User: What surface of the target does this minibinder cover? The target is a DUF6385 domain-containing protein from Kyrpidia, possibly just one domain of it.

Target: MFRQFVETYTTSDQLTGSNFIELAGLNIYTFVVINAGTAPATVGVQVSPDQGTLIADGLLESVAPQGAVALVPRLFLRYARVVFQSAEPGRPTDVIIVFNGQ

Starting binder: MSLEEARRIVREKAKYLSPEEREELLETIERFFEEKPREDALEALEGILELLEAAKSPAQARAVLFAMKDIPPGYETEIRIGDYEFEFSIN

Folding the sequences together gives this model.
């Protein structure tokens, strides 16, 4: 079974997260974050056993305008999401967050 | 609804897509009607029209194209645009 989730967000100066995706039952999975706007974004992965306990999975990465980055959760927990913010204060951008899992 | 009518409506609603992106979406819709059971094609089309109506930026419109492009049998896809959420699968 192939599962895809697609969401869009406008970044702010505050680190914000997408909806959690349940990883249970999936064997391989990847997030892609596409910066569809004109300002840089800072993005990363957050994992959780219960959606309330939030654990950073690796470091945040920069995504240039019109660029994209692939992110794979490395910690073995039930839920994962993307976190994102404007890389430059006061310069929001639009991000497309794609999850593929099977 | 006919495929020709659906194409016209999509062109009117895809205002945030580039000409190239708009044609790609139209090709996707044509494949739904050619390759999928009619009920699945109509469901996908209804979802696309609602999502395009909800999209208020180029990024949101591009997400609709990305999510709906080439959905093979057995796939589950879910897309959220603002307050709109659409879940779709093809058997």
């Amino acid at each position: 079974m192939f599962r895809q989730f697609v969401e869009t967000y406008t970044t702010s100066d505050q680190l914000t997260g997408s909806n959690f995706i349940e990883l249970a039952g999936l064997n391989i999975y990847t997030f892609v974050v596409i910066n569809a706007g004109t300002a840089p974004a800072t993005v990363g992965v957050q994992v959780s056993p219960d959606q309330g306990t939030l654990i950073a999975d690796g470091l945040l990465e920069s995504v240039a305008p019109q660029g994209a980055v692939a992110l794979v959760p490395r910690l073995f927990l039930r839920y994962a999401r993307v976190v994102f913010q404007s890389a430059e204060p006061g310069r929001p951008t639009d991000v497309i967050i794609v999850f593929n899992g099977q | 609804m006919s495929l020709e009518e659906a194409r016209r409506i999509v062109r009117e609603k895809a205002k945030y897509l580039s000409p190239e992106e708009r044609e790609e979406l139209l090709e996707t819709i044509e494949r739904f009607f050619e390759e999928k059971p009619r009920e699945d094609a109509l469901e996908a089309l209804e979802g696309i029209l609602e999502l395009l109506e909800a999209a208020k930026s180029p990024a949101q419109a591009r997400a609709v194209l990305f999510a709906m492009k080439d959905i093979p049998p057995g796939y589950e896809t879910e897309i959220r645009i603002g307050d709109y959420e659409f879940e779709f699968s093809i058997n």

Model: It covers the edge of a beta sheet and the adjoining face. The binder's first strand pairs with the target strand around Gln4 and Val6, while its fourth helix lies over target Thr8, Asp94, Ile96 and Val98. All structures and effects on binding here are computed judgments of a modelled interface, not measurements. Each variant is compared with the baseline, the best design so far.

User: What does Gln60Tyr/Tyr75Phe do?

Model: Predicted binding is reduced. In the baseline, binder Gln60 rests against target Thr8, and binder Tyr75 against target Phe2. The variant has no reliable placement, so either the added bulk at 60 or the missing hydroxyl at 75 could be responsible.

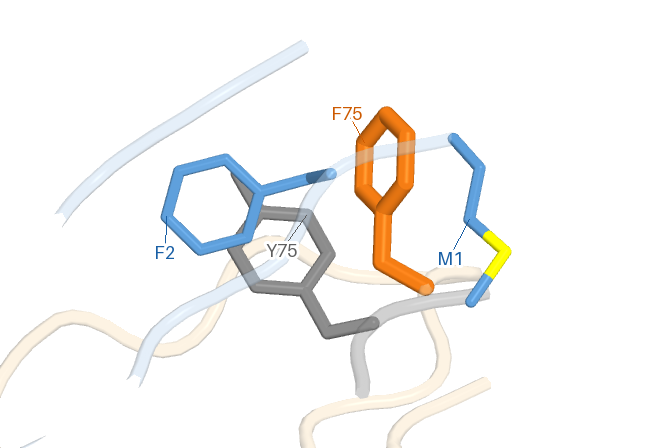
Binder edit Tyr75Phe near target Met1 and Phe2, with the old side chain gray, the new one orange and target residues blue. The close-ups each come from a single predicted structure, whose polar contacts are dashed; the discussion ignores those that don't recur across predictions.

User: And Arg80Ser?

Model: It is predicted to weaken binding. Binder Arg80, on the first strand, pairs its backbone with target Val6 and hydrogen-bonds to target Asn19. Serine leaves the pose uncertain, perhaps because it is too short to reach across the target's surface.

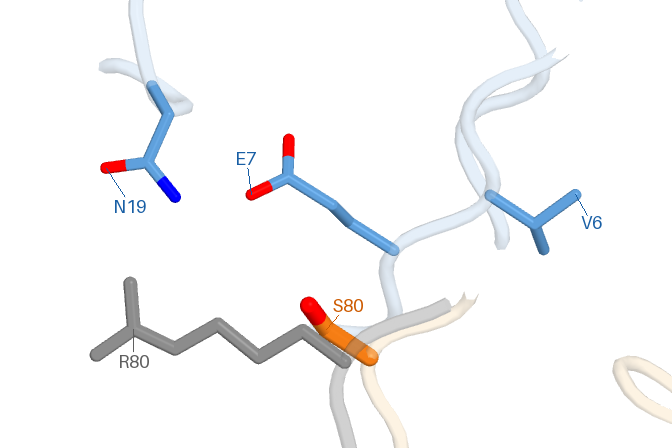
Binder edit Arg80Ser with target Val6, Glu7 and Asn19.

User: How about Tyr75Arg/Arg80Glu/Ile81Leu?

Model: This is predicted to be deleterious, and no dependable pose emerges. The binder gives up the ring that meets target Phe2 and puts a negative charge near target Glu7, either of which might hurt. Binder Ile81 has no consistent target contact to lose.

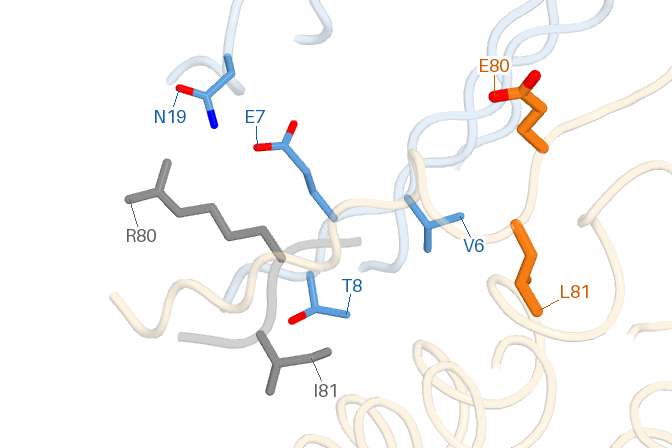
Binder edits Arg80Glu/Ile81Leu, overlaid on the baseline pose, with target Val6, Glu7, Thr8 and Asn19.

User: What happens with Glu76Arg/Arg80Lys?

Model: Predicted binding is improved, and this becomes the baseline. Binder position 76 keeps its backbone hydrogen bonds to target Phe2 and Gln4, and position 80 stays paired with target Val6. The contacts don't explain the gain: the bond to target Asn19 disappears, and binder Arg76 sits near the similarly charged target Arg3.

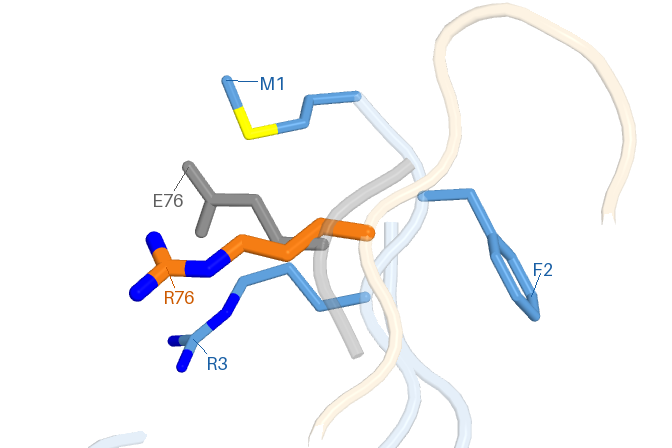
Binder edit Glu76Arg with target Met1, Phe2 and Arg3.

User: What about Ile79Trp?

Model: It is predicted to weaken binding greatly. Binder Ile79, in the pairing strand, leans on target Val6. With tryptophan the complex has no trustworthy arrangement, which suggests that there is too little room for so large a ring.

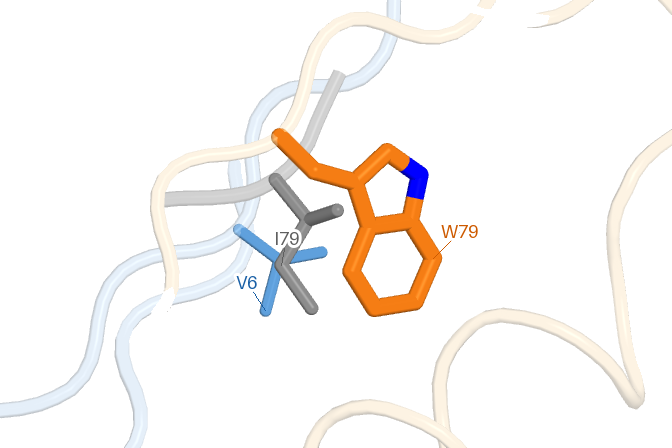
Binder edit Ile79Trp beside target Val6.

User: How does Ala63Arg/Arg76Phe/Thr77Trp fare?

Model: Predicted binding is sharply reduced. Binder Ala63 grazes target Val6, Thr8 and Ile96, while binder Arg76 pairs with the target backbone and binder Thr77 hydrogen-bonds to target Gln4. The variant cannot be placed reliably. Crowding at 63 or 77 is plausible, though no edit is isolated.

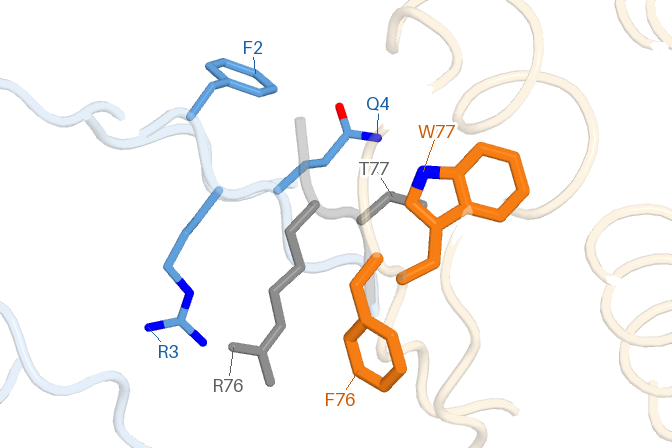
Binder edits Arg76Phe/Thr77Trp, overlaid on the baseline pose, with target Phe2, Arg3 and Gln4.

User: And Lys80Gly?

Model: This is predicted to be strongly deleterious, leaving the pose unresolved. Binder Lys80 pairs with target Val6 through its backbone. Glycine could do so in principle, but losing the long, positive side chain and loosening the strand may both be costly.

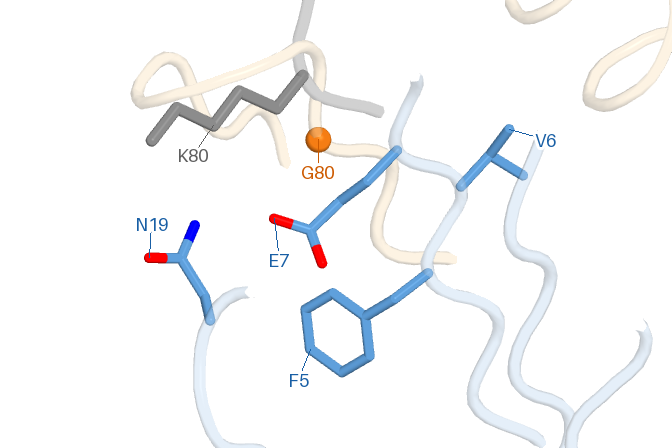
Binder edit Lys80Gly with target Phe5, Val6, Glu7 and Asn19.

User: What does Ile79Gly do?

Model: Predicted binding is greatly improved, making this the baseline. Where isoleucine presses on target Val6, glycine only brushes target Phe5, Val6 and Glu7. Binder Phe66, on the fourth helix, gains contact with target Val6 and Ile96 and a backbone hydrogen bond to target Gln4, although binder Arg76 loses its pairing with target Phe2 and Gln4. Removing the side chain probably lets the helix settle closer, which also fits the tryptophan result.

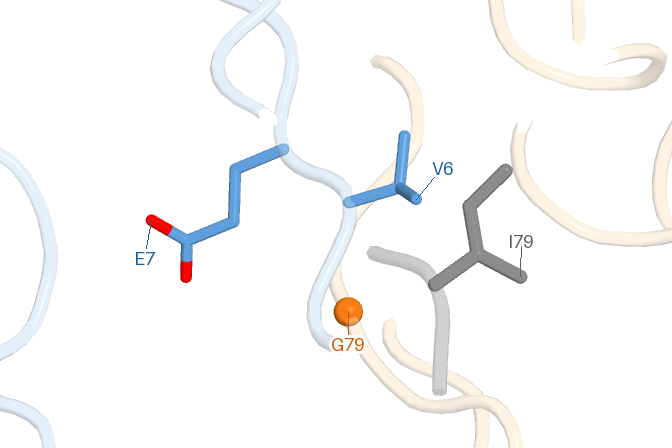
Binder edit Ile79Gly with target Val6 and Glu7.

User: How about Thr77Leu?

Model: It is predicted to weaken binding substantially. Binder Thr77 hydrogen-bonds to target Gln4, whereas leucine merely lies against it. Binder Tyr75 and Arg76 gain bonds to that glutamine, but binder Phe66 loses contact with target Val6 and Ile96. A small polar residue seems to suit both the glutamine and the seating of the helix.

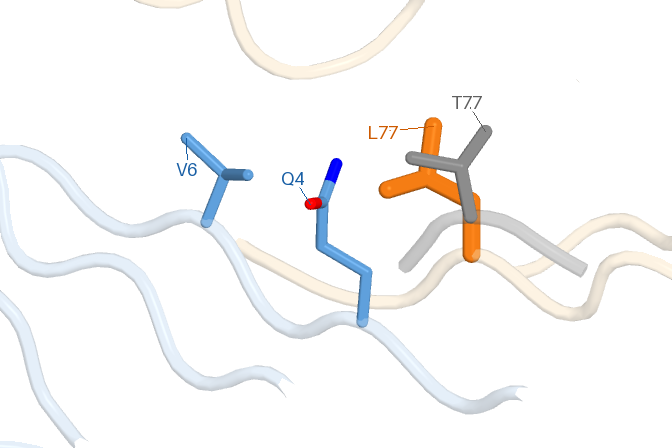
Binder edit Thr77Leu with target Gln4 and Val6.

User: What comes of Gln60Glu/Thr77Tyr/Lys80Asn?

Model: Predicted binding is much reduced, with no clear pose. In this baseline, binder Lys80 pairs with target Val6 and Thr8 and lies along target Glu7 and Tyr9, a span that asparagine probably cannot cover. The variant also replaces the threonine bonded to target Gln4 and puts a charge beside target Thr8, so the cause remains open.

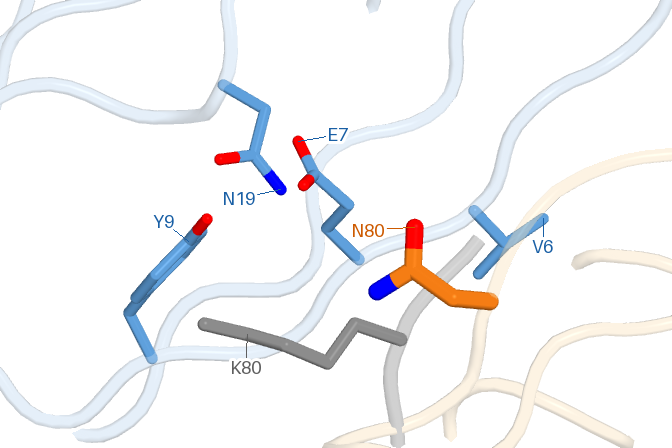
Binder edit Lys80Asn with target Val6, Glu7, Tyr9 and Asn19.

User: And Arg62Tyr/Ala63Leu?

Model: The pair is predicted to be highly deleterious. Both of the original helix residues touch target Ile96, and the variant has no convincing placement. Greater hydrophobicity might seem suited to that patch, but the bulkier shapes may hold the helix away.

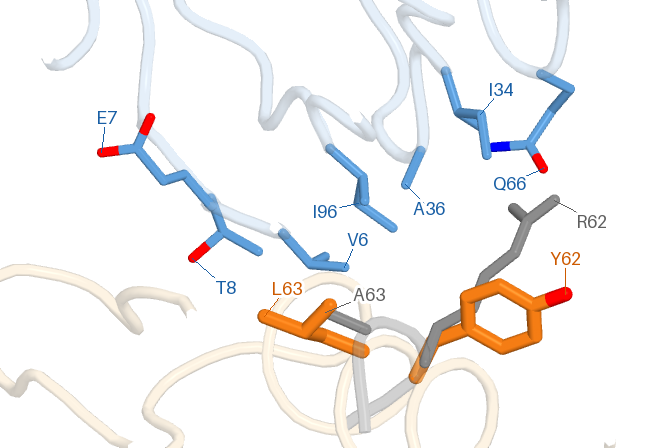
Binder edits Arg62Tyr/Ala63Leu with target Val6, Glu7, Thr8, Ile34, Ala36, Gln66 and Ile96.

User: What about Gln60Leu/Glu78Gly/Phe86Ile?

Model: Predicted binding is severely reduced, and the pose becomes uncertain. Binder Glu78 forms a salt bridge with target Arg3, pairs with target Gln4 and Val6, and rests on target Phe5, so its loss is a likely cause. However, binder Gln60 by target Thr8 also changes, as does binder Phe86, which skims target Val6 from the second strand.

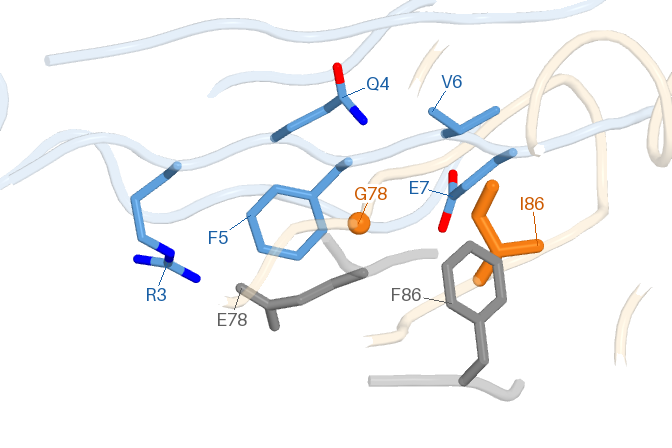
Binder edits Glu78Gly/Phe86Ile, overlaid on the baseline pose, with target Arg3, Gln4, Phe5, Val6 and Glu7.

User: How does Arg76Tyr fare?

Model: It is predicted to be neutral, so the baseline stays. Arginine and tyrosine alike make only glancing contact with target Gln4, suggesting that this binder side chain contributes little in the current pose.

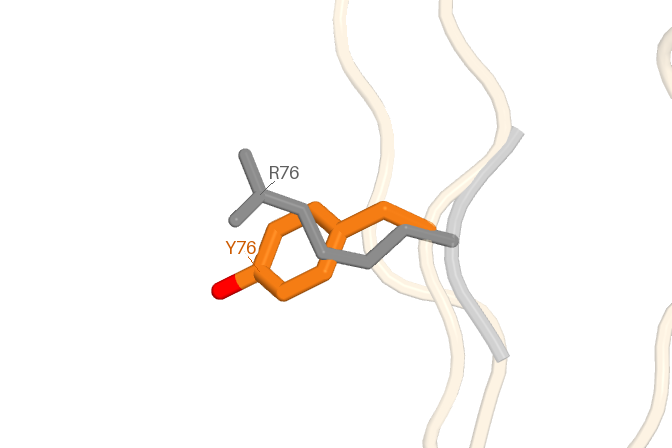
Binder edit Arg76Tyr, with no target residue near enough to be drawn.

User: And Ala67Trp/Tyr75His?

Model: This is predicted to weaken binding markedly. Binder Ala67 sits against target Val6, with its backbone bonded to target Gln4, and binder Tyr75 meets target Phe2. No reliable pose remains. Tryptophan may not fit beneath the helix, though histidine could also contribute.

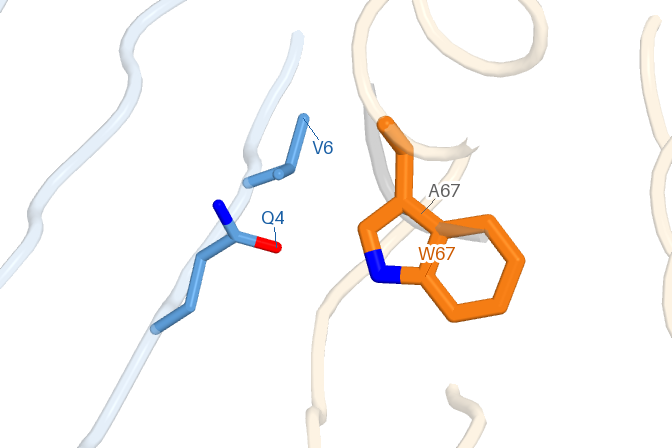
Binder edit Ala67Trp with target Gln4 and Val6.

User: What does Ala67Phe/Lys80Met do?

Model: Predicted binding is heavily reduced, and the binder's position is unresolved. A ring again replaces the small helix residue beside target Val6. Methionine keeps much of lysine's length but lacks the charge that could complement target Glu7. Either change might account for the loss.

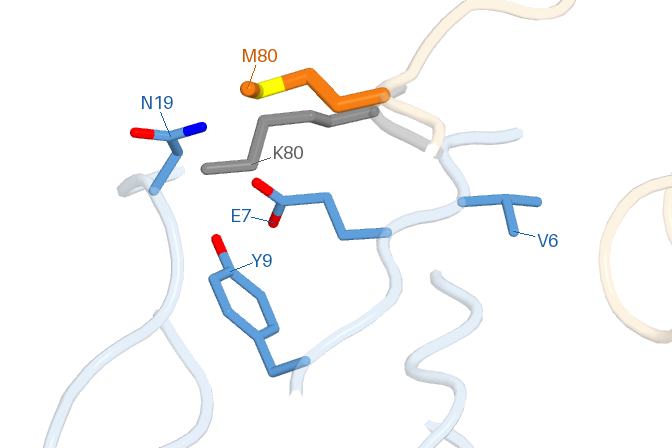
Binder edit Lys80Met with target Val6, Glu7, Tyr9 and Asn19.

User: How about Leu45Ala/Arg62Lys/Ala67Ser?

Model: It is predicted to be deleterious. Binder position 45, in the third helix, has no regular target contact either way, and binder Lys62 still touches target Ile96. Binder Ser67, however, only grazes target Gln4 and Val6, without alanine's backbone bond. Binder Phe66 also loses target Ile96, and binder Lys80 loses target Tyr9. The fit appears looser, but no single edit can be blamed.

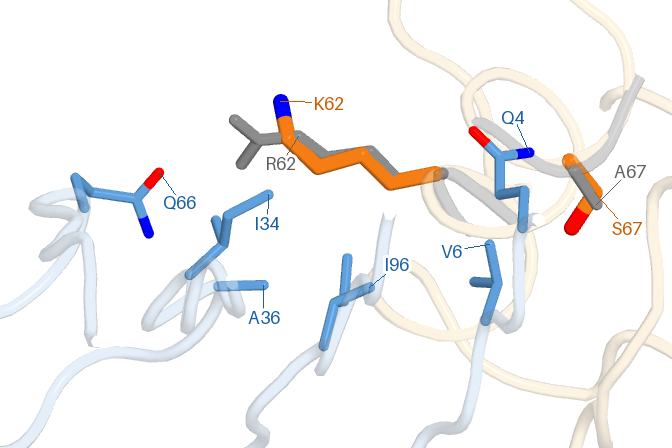
Binder edits Arg62Lys/Ala67Ser with target Gln4, Val6, Ile34, Ala36, Gln66 and Ile96.

User: What happens with Gln60Asn/Gly74Lys/Arg76Glu?

Model: It is predicted to strengthen binding and becomes the baseline. Binder Asn60 hydrogen-bonds to target Thr8, which glutamine simply touches. Binder Glu76 regains backbone pairing with target Phe2 and Gln4, and its charge may suit nearby target Arg3. Binder Lys74, in a loop, newly brushes target Met1 and Phe2, while binder Phe66 loses contact with target Val6. The credit cannot be divided among the edits.

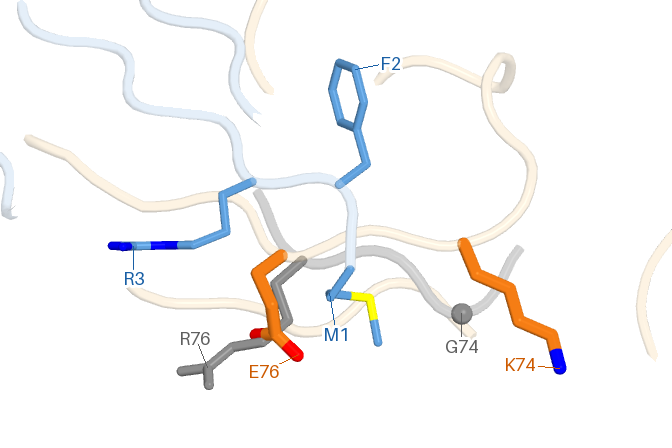
Binder edits Gly74Lys/Arg76Glu with target Met1, Phe2 and Arg3.

User: Which design is best overall?

Model: That last variant, whose predicted binding is greatly improved over the start and whose interface is modelled with confidence. It carries Gln60Asn/Gly74Lys/Ile79Gly/Arg80Lys, with position 76 back to its original glutamate.

Final binder: MSLEEARRIVREKAKYLSPEEREELLETIERFFEEKPREDALEALEGILELLEAAKSPANARAVLFAMKDIPPKYETEGKIGDYEFEFSIN

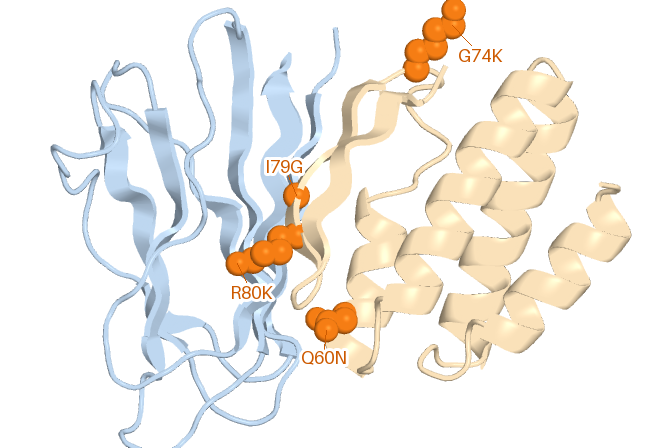
The whole final complex, with the target pale blue, the binder pale orange and side chains that differ from the start as orange spheres.

User: So what does this target want from a binder?

Model: The predictions favor a strand paired along the target's sheet edge, with a helix seated closely beside it. On the strand, binder positions 76, 78 and 80 bond to the target backbone from Phe2 to Thr8. The favored side chains are glutamate at 78 for target Arg3, a small hydrogen-bonding threonine at 77 for target Gln4, and a long, positive lysine at 80 along target Glu7 and Tyr9. Binder Tyr75 covers target Phe2, while the side chain at 76 is more forgiving. Glycine at 79 gives the clearest single gain, apparently by making room.

On the helix, the predictions favor binder Phe66 against target Ile34, Ile96 and Val98, small alanines at 63 and 67, and asparagine at 60 bonded to target Thr8, though the evidence for these comes from contacts and combined edits. They argue against bulk at binder positions 77 and 79, and probably 63 and 67, and against giving up the long, positive side chain at 80.